Researcher: The surface this nanobody covers on the mRNA interferase YafQ brings together the end of a helix, the loop after it, the target's N-terminus, and a second loop leading into a strand.

The target sequence is: MKIRTAPTFERNYKALKKKHYDMNKFEVVLDLLLSQDIEQLVYKYKDHALKGNKKGLRELHIENDWLLVYRIDNGCLELWLLATGSHDQVFRNT

The starting nanobody is: QVQLVESGGGLVQPGGSLRLSCAASGFDPSKYRLYIMGWFRQAPGQGLEAVAAIFIKTGRTYYADSVKGRFTISRDNSKNTLYLQMNSLRAEDTAVYYCAALVKPPGRGSGLEYYWGQGTLVTVSS

Folding the sequences together gives this model.
């Protein structure tokens, strides 16, 4: 699965890293996404589809207020990382 | 240094079968994280198309709609070899077939990389 990052995600990721978030937690989630471990994504990380004007996107919680918005595209061979961070950071432009 | 070598391509008549093999070498599983192995193809004048893949940890498979029911991807874990069984071949299956692996090399700061074979030609023609 090719990983692609939106400019918003890149800014979010850099900000979290600068704030000393435990990026090992992100790496654990990324490993599950790249393995398509659906059961753990749903049960441990509350992975779910978004609705409305965000239809086609998915959201999970790395922690309670650490979200990851992503999309899998082109028959599950591309993983798009779209936004990450607190609820306010992820949704402030919507 | 990871290497992928495809074999098993050739000329076959429509309705025939071929089995492609991909041998992976230079891959130390204690140092490299292997996420995905798969087959891609490129027909003349066309872009690259994902054909089939295996997600290594879970064993989940992916198939392009154009090959579902005709092609079967499999992997021999003991030999680190990927296979593509192609049945009921059609003229539109004519392409160069590439083996690919999504791998995380050792070391902090190393990114996810696709490693590619050199390709094997499959020609389906009367």
């Amino acid at each position: 699965m090719k990983i692609r990052t939106a400019p918003t995600f890149e800014r979010n990721y850099k900000a979290l890293k600068k704030k000393h978030y435990d990026m090992n937690k992100f790496e654990v989630v990324l490993d599950l996404l790249l393995s398509q471990d659906i059961e753990q994504l749903v049960y441990k990380y509350k992975d779910h589809a978004l609705k409305g004007n965000k239809k086609g996107l998915r959201e999970l919680h790395i922690e309670n207020d650490w979200l990851l918005v992503y999309r899998i595209d082109n028959g599950c061979l591309e993983l798009w990382l779209l936004a990450t961070g607190s609820h306010d950071q992820v949704f402030r432009n919507t | 240094q990871v290497q992928l070598v495809e074999s098993g391509g050739g000329l076959v008549q429509p309705g025939g079968s071929l089995r492609l093999s991909c041998a992976a070498s230079g891959f130390d599983p204690s140092k490299y994280r292997l996420y995905i192995m798969g087959w891609f193809r490129q027909a003349p004048g066309q872009g690259l198309e994902a054909v089939a893949a295996i997600f290594i940890k879970t064993g989940r498979t992916y198939y392009a709609d154009s090959v579902k029911g005709r092609f079967t991807i499999s992997r021999d874990n003991s030999k680190n070899t990927l296979y593509l069984q192609m049945n009921s071949l059609r003229a539109e299956d004519t392409a160069v077939y590439y083996c690919a692996a999504l791998v995380k090399p050792p070391g902090r700061g190393s990114g996810l990389e696709y490693y590619w074979g050199q390709g094997t030609l499959v020609t389906v023609s009367s």

How do they meet?

Modeller: The structures are computed and each mutation's effect is inferred from a prediction, so nothing here is measured. Numbering runs sequentially along each chain, without an antibody scheme. In the binder's CDR1, R33 and Y35 engage target D31. CDR2 lies across target S35 to D37 and reaches G75, CDR3 meets target M1, I3 and L34, and the framework rests against target L77.

Researcher: What does L to V at position 112, in CDR3, do?

Modeller: Predicted affinity rises, and this becomes the baseline, the design that carries forward. Leucine touches target I3 and L34, while valine keeps only L34. Binder T58 also loses a hydrogen bond to the backbone of target S35, so the contacts don't explain the gain.

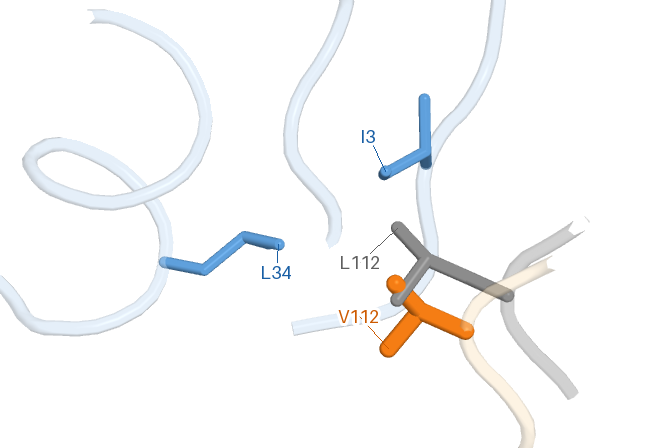
L to V at position 112, with the old side chain gray, the new one orange, and target I3 and L34 blue. These views use one predicted model apiece and draw its polar contacts as dashes; some don't hold up in repeat predictions, and the text doesn't count them.

Researcher: And T to V at position 58, in CDR2?

Modeller: The mutation is predicted to be beneficial and joins V112 in the baseline. Both side chains lie against target D37. Valine has a methyl where threonine has a hydroxyl, which suggests that this spot prefers a nonpolar surface.

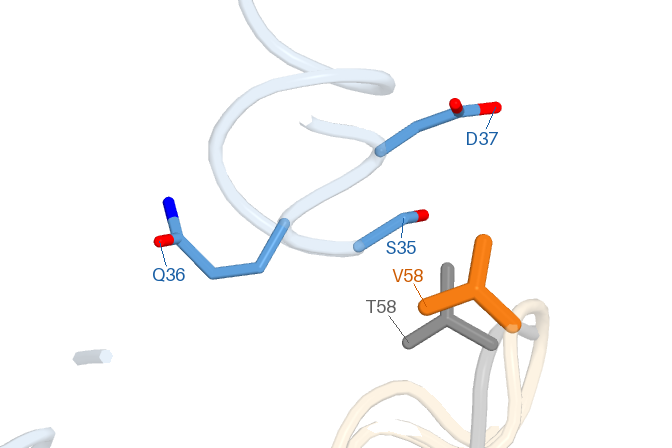
T to V at position 58, with target S35, Q36 and D37.

Researcher: What about V to S at position 58?

Modeller: Predicted affinity falls sharply. Serine hydrogen-bonds to the backbone of target S35 but gives up the contact with D37. The bond apparently cannot replace valine's branched, nonpolar bulk, and V58 stays.

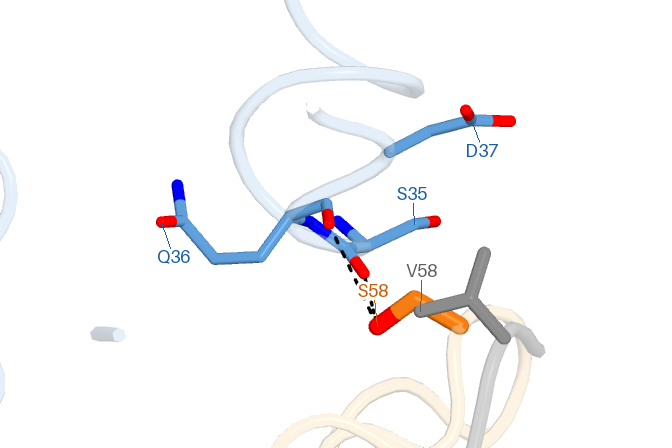
V to S at position 58, with target S35, Q36 and D37.

Researcher: How does F to K at position 55, also in CDR2, fare?

Modeller: The design is far less likely to bind, by the model. In the baseline, the ring rests on target S35, Q36 and C76. The lysine variant cannot be placed reliably, though a flexible, charged chain is plausibly a poor substitute for a flat ring.

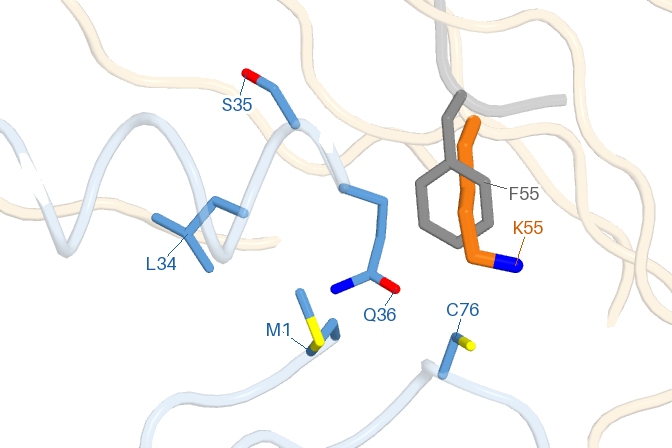
F to K at position 55, with target S35, Q36 and C76.

Researcher: Back in CDR3, what about L to F at position 102?

Modeller: It is predicted to bind much more weakly. Either residue touches target M1, but with phenylalanine, binder Y114 no longer lies against M1 and binder V112 leaves target L34. The larger ring may crowd its neighbours, and contacts gained elsewhere don't compensate.

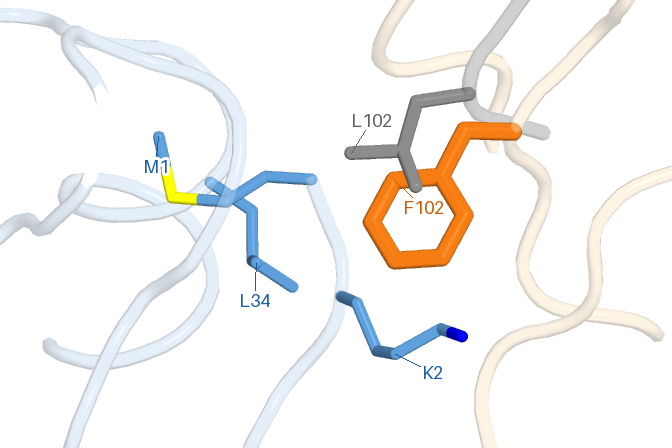
L to F at position 102, with target M1, K2 and L34.

Researcher: What happens with I to N at position 36, in CDR1?

Modeller: Predicted affinity falls. Isoleucine sits against target M1, whereas asparagine only grazes M1 and L34. Binder Y114 also loses its baseline hydrogen bond to the backbone of target C76. Asparagine seems to surrender a contact without supplying a replacement.

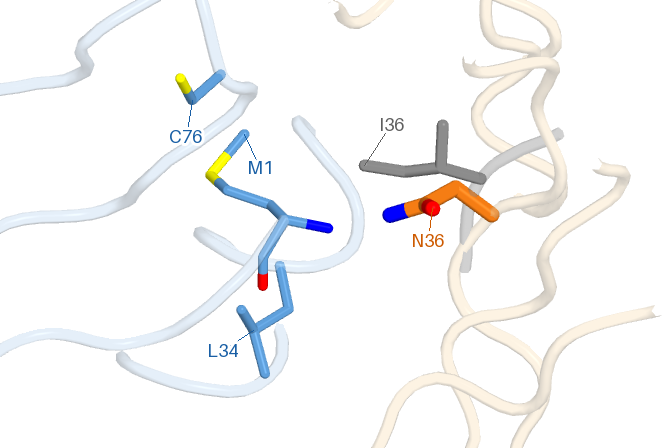
I to N at position 36, with target M1, L34 and C76.

Researcher: And F to S at position 55?

Modeller: This is predicted to be strongly deleterious. Serine forms a hydrogen bond to the backbone of target S35, but the ring's packing across S35, Q36 and C76 is gone. Together with lysine, it suggests that broad aromatic coverage matters here.

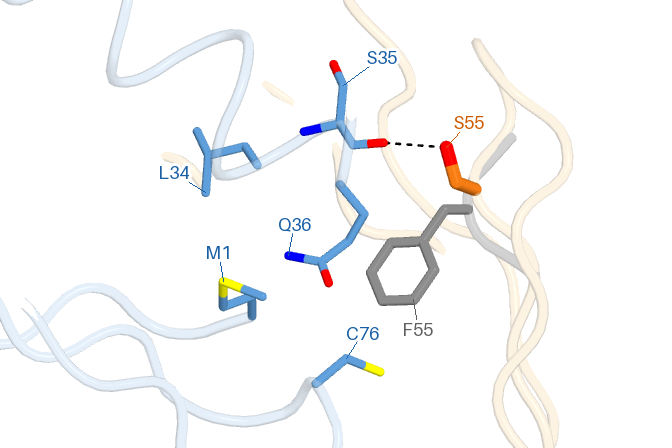
F to S at position 55, with target S35, Q36 and C76.

Researcher: This round has Y to L at position 114, in CDR3. What follows?

Modeller: A large fall in predicted affinity. Tyrosine contacts target M1 and L77 and hydrogen-bonds to the backbone of C76. Leucine makes no lasting contact with the target, probably because it lacks tyrosine's reach and polar tip.

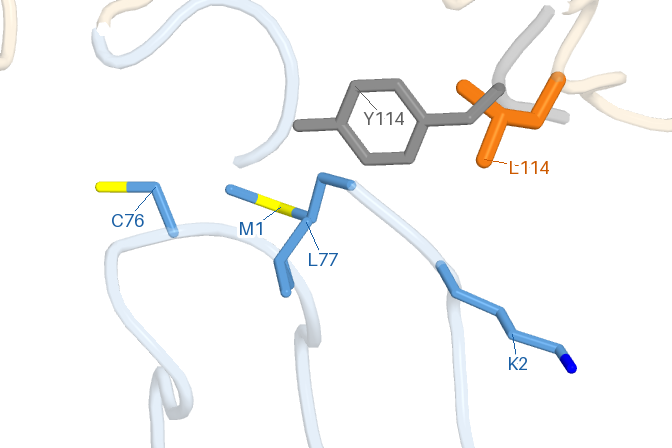
Y to L at position 114, with target M1, C76 and L77.

Researcher: What does R to I at position 60, in CDR2, do?

Modeller: The variant is predicted to bind more weakly. Arginine extends to target I38, while isoleucine just brushes Q36. Binder F55 also slips off target S35 and C76. Arginine's length may be useful, since its chain offers packing surface as well as charge.

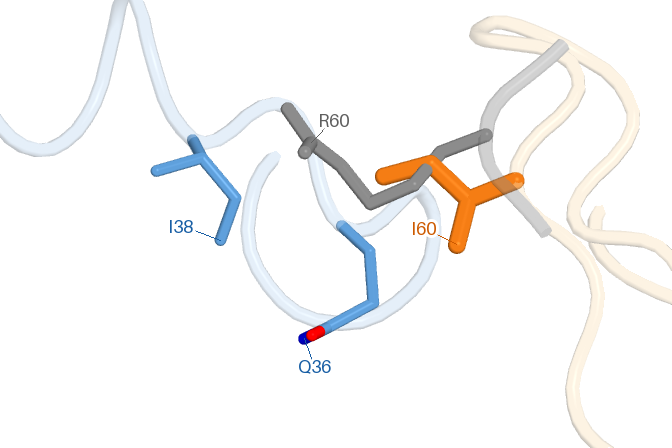
R to I at position 60, with target Q36 and I38.

Researcher: How about Y to D at position 114?

Modeller: Binding becomes less likely, by the model. Aspartate holds none of tyrosine's contacts with target M1, C76 and L77, presumably being too short. Elsewhere, the salt bridge from binder K57 moves from target D37, its partner in the baseline, to D31.

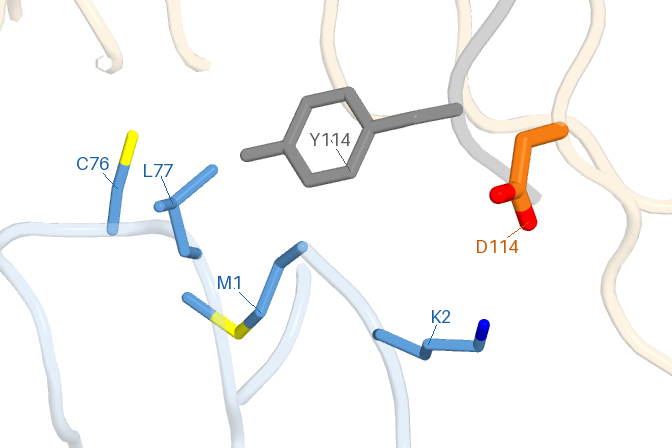
Y to D at position 114, with target M1, C76 and L77.

Researcher: And K to N at position 57, in CDR2?

Modeller: Predicted affinity falls. Lysine lies along target S35 and pairs with the negative charge of D37. Asparagine, shorter and uncharged, hardly reaches S35 and makes no salt bridge, which likely accounts for the drop.

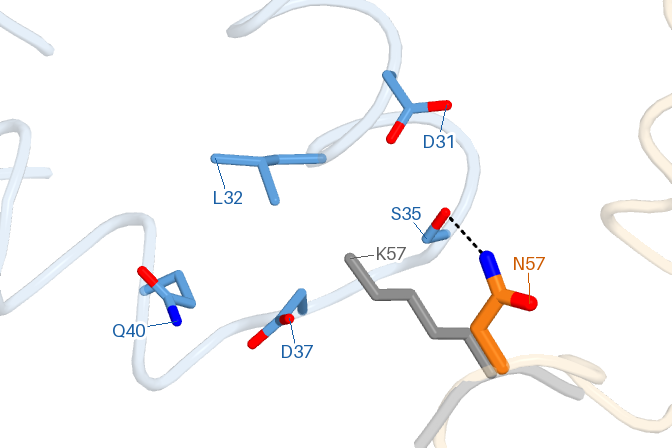
K to N at position 57, with target D31, S35 and D37.

Researcher: What about K to P at position 57?

Modeller: Proline is also predicted to be deleterious. It loses the salt bridge to target D37 and only skims S35. Proline can constrain a loop, but the simpler inference is that both replacements lack a long, positive side chain.

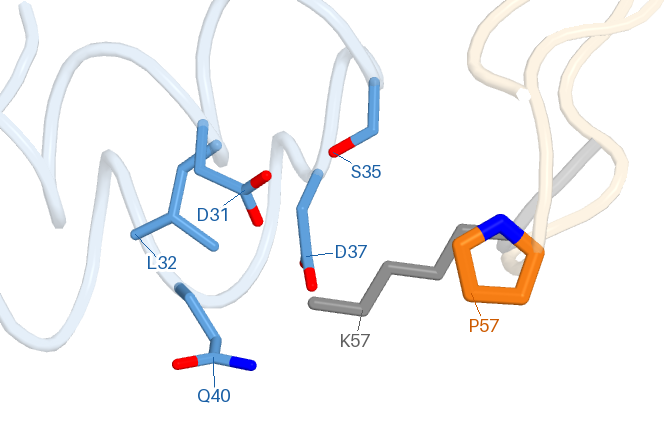
K to P at position 57, with target D31, S35 and D37.

Researcher: How does R to L at position 60 compare with the baseline?

Modeller: It is predicted to bind more weakly. Like isoleucine, leucine loses target I38 and scarcely meets Q36, and binder F55 again leaves target S35. A shorter hydrophobic chain seems unable to stand in for arginine, though these variants don't separate length from charge.

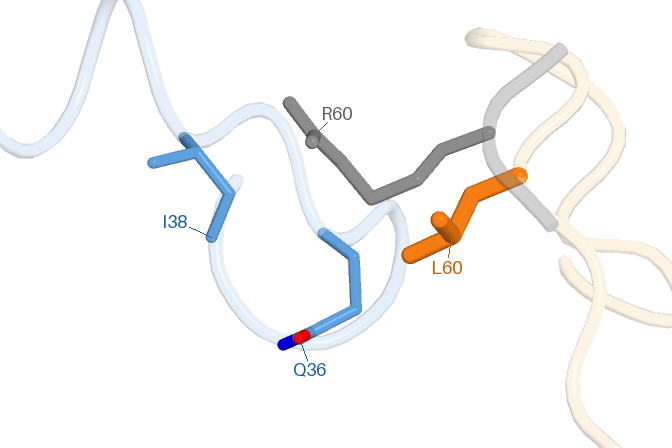
R to L at position 60, with target Q36 and I38.

Researcher: And L to A at position 102?

Modeller: Predicted affinity falls. Alanine keeps little of leucine's contact with target M1, and new contacts from binder K104 and R108 to target E27, including a salt bridge, don't make up for it. Given phenylalanine's result, a medium-sized side chain appears to fit best.

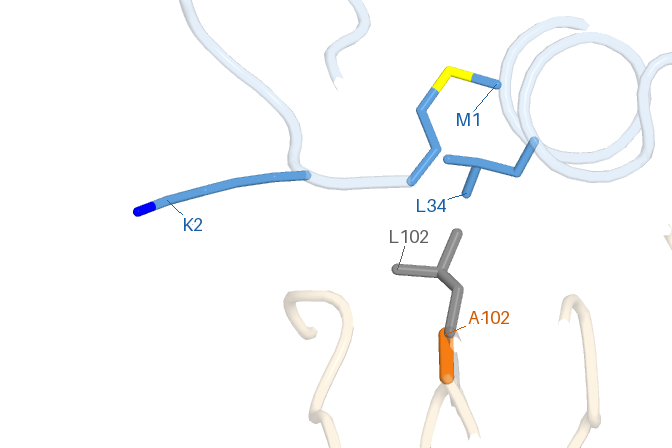
L to A at position 102, with target M1, K2 and L34.

Researcher: What comes of Y to W at position 62, in CDR2?

Modeller: The design is less likely to bind, by the model. Tryptophan keeps tyrosine's contact with target G75 and adds L77, while binder Y114 loses its hydrogen bond to target C76. The bulkier ring may fit this loop less well, but the contacts don't settle the cause.

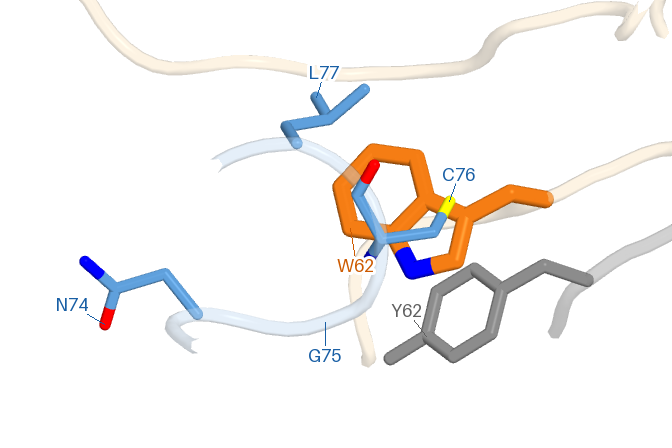
Y to W at position 62, with target G75, C76 and L77.

Researcher: And Y to H at position 62?

Modeller: It is predicted to be about neutral, so the baseline keeps tyrosine. Histidine trades target G75 for N74 and L77, hydrogen-bonding to the N74 backbone. Binder A50 gains a backbone hydrogen bond with target G75, while binder Y114 loses its bond to target C76. Gains and losses may roughly cancel.

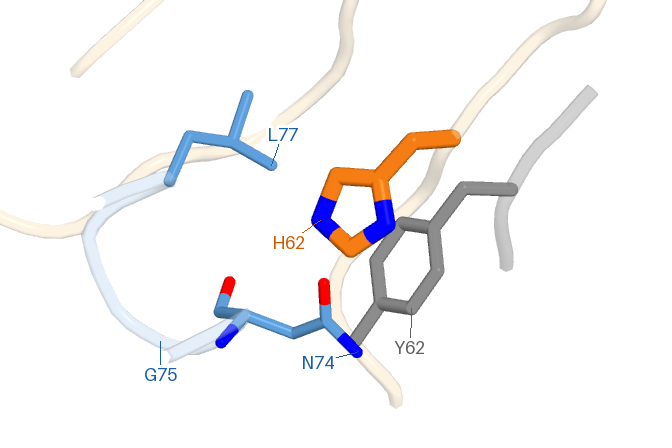
Y to H at position 62, with target N74, G75 and L77.

Researcher: What does I to E at position 36 do?

Modeller: The variant is predicted to bind more tightly and becomes the baseline. Where isoleucine rests against target M1, glutamate hydrogen-bonds to its backbone. Glutamate is longer than asparagine, and its negative charge may suit the target's N-terminus. Other contacts shift too: binder F55 moves from target C76 to M1, and binder Y62 leaves target G75 to bond with the N74 backbone.

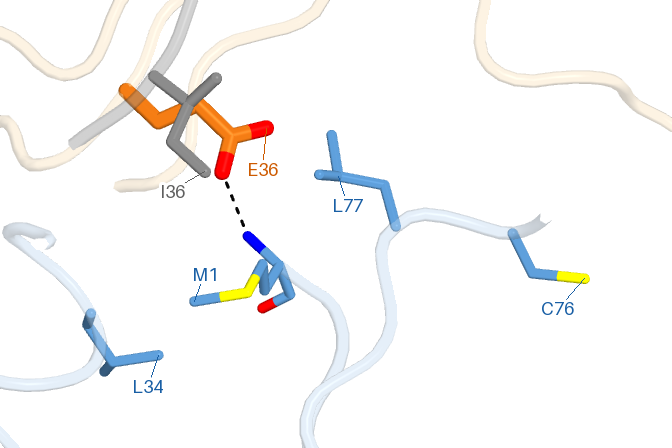
I to E at position 36, with target M1, L34, C76 and L77.

Researcher: On that baseline, what about Y to H at position 114?

Modeller: Predicted affinity falls steeply. Tyrosine now hydrogen-bonds to the backbone of target M1 and lies against M1 and K2. Histidine retains only the packing with M1, suggesting that its smaller ring cannot span the site.

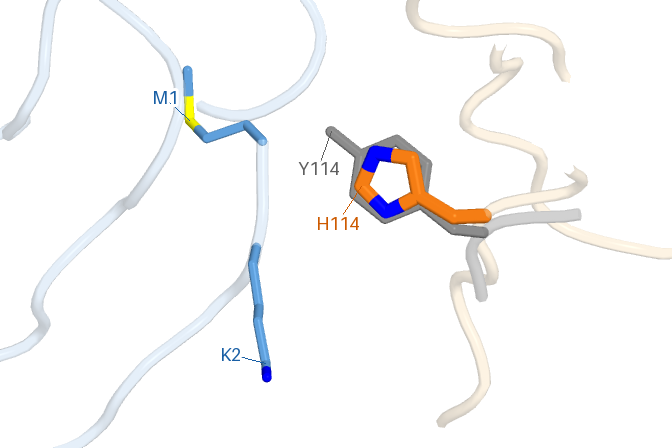
Y to H at position 114, with target M1 and K2.

Researcher: Which design ranks highest overall?

Modeller: The one combining L to V at position 112, T to V at position 58 and I to E at position 36. Its predicted affinity is far above that of the start, and its interface is modelled with confidence.

Its sequence is: QVQLVESGGGLVQPGGSLRLSCAASGFDPSKYRLYEMGWFRQAPGQGLEAVAAIFIKVGRTYYADSVKGRFTISRDNSKNTLYLQMNSLRAEDTAVYYCAALVKPPGRGSGVEYYWGQGTLVTVSS

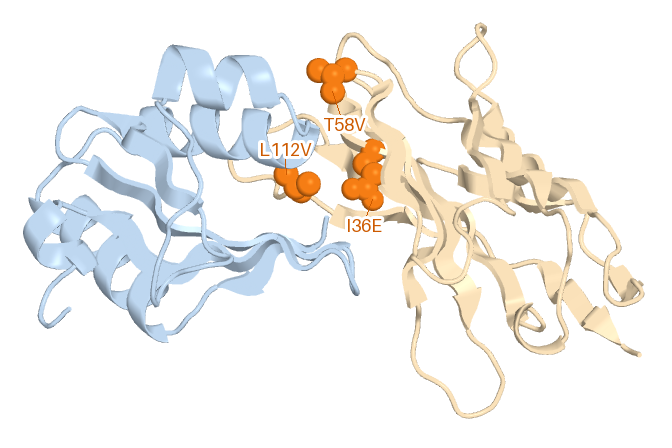
The whole final complex, with the target pale blue, the binder pale orange, and the side chains that differ from the start as orange spheres.

Researcher: So what does this target want from a binder?

Modeller: Around target M1, the predictions favor a binder with glutamate at 36 and tyrosine at 114, both bonding to the backbone, and a medium-sized leucine at 102. Along target S35 to I38, they favor a CDR2 with an aromatic ring at 55, a long positive chain at 57, a small branched nonpolar residue at 58 and arginine at 60. Valine is preferred to leucine at 112, beside target L34, and position 62 accepts tyrosine or histidine more readily than tryptophan. Binder R33 and Y35 hold target D31, though no round tests them.

The predictions weigh most heavily against lysine or serine at 55, serine at 58, phenylalanine at 102, and leucine or histidine at 114. They also disfavor shortening 57, 60 or 102, and trading CDR2 packing for a lone hydrogen bond to target S35.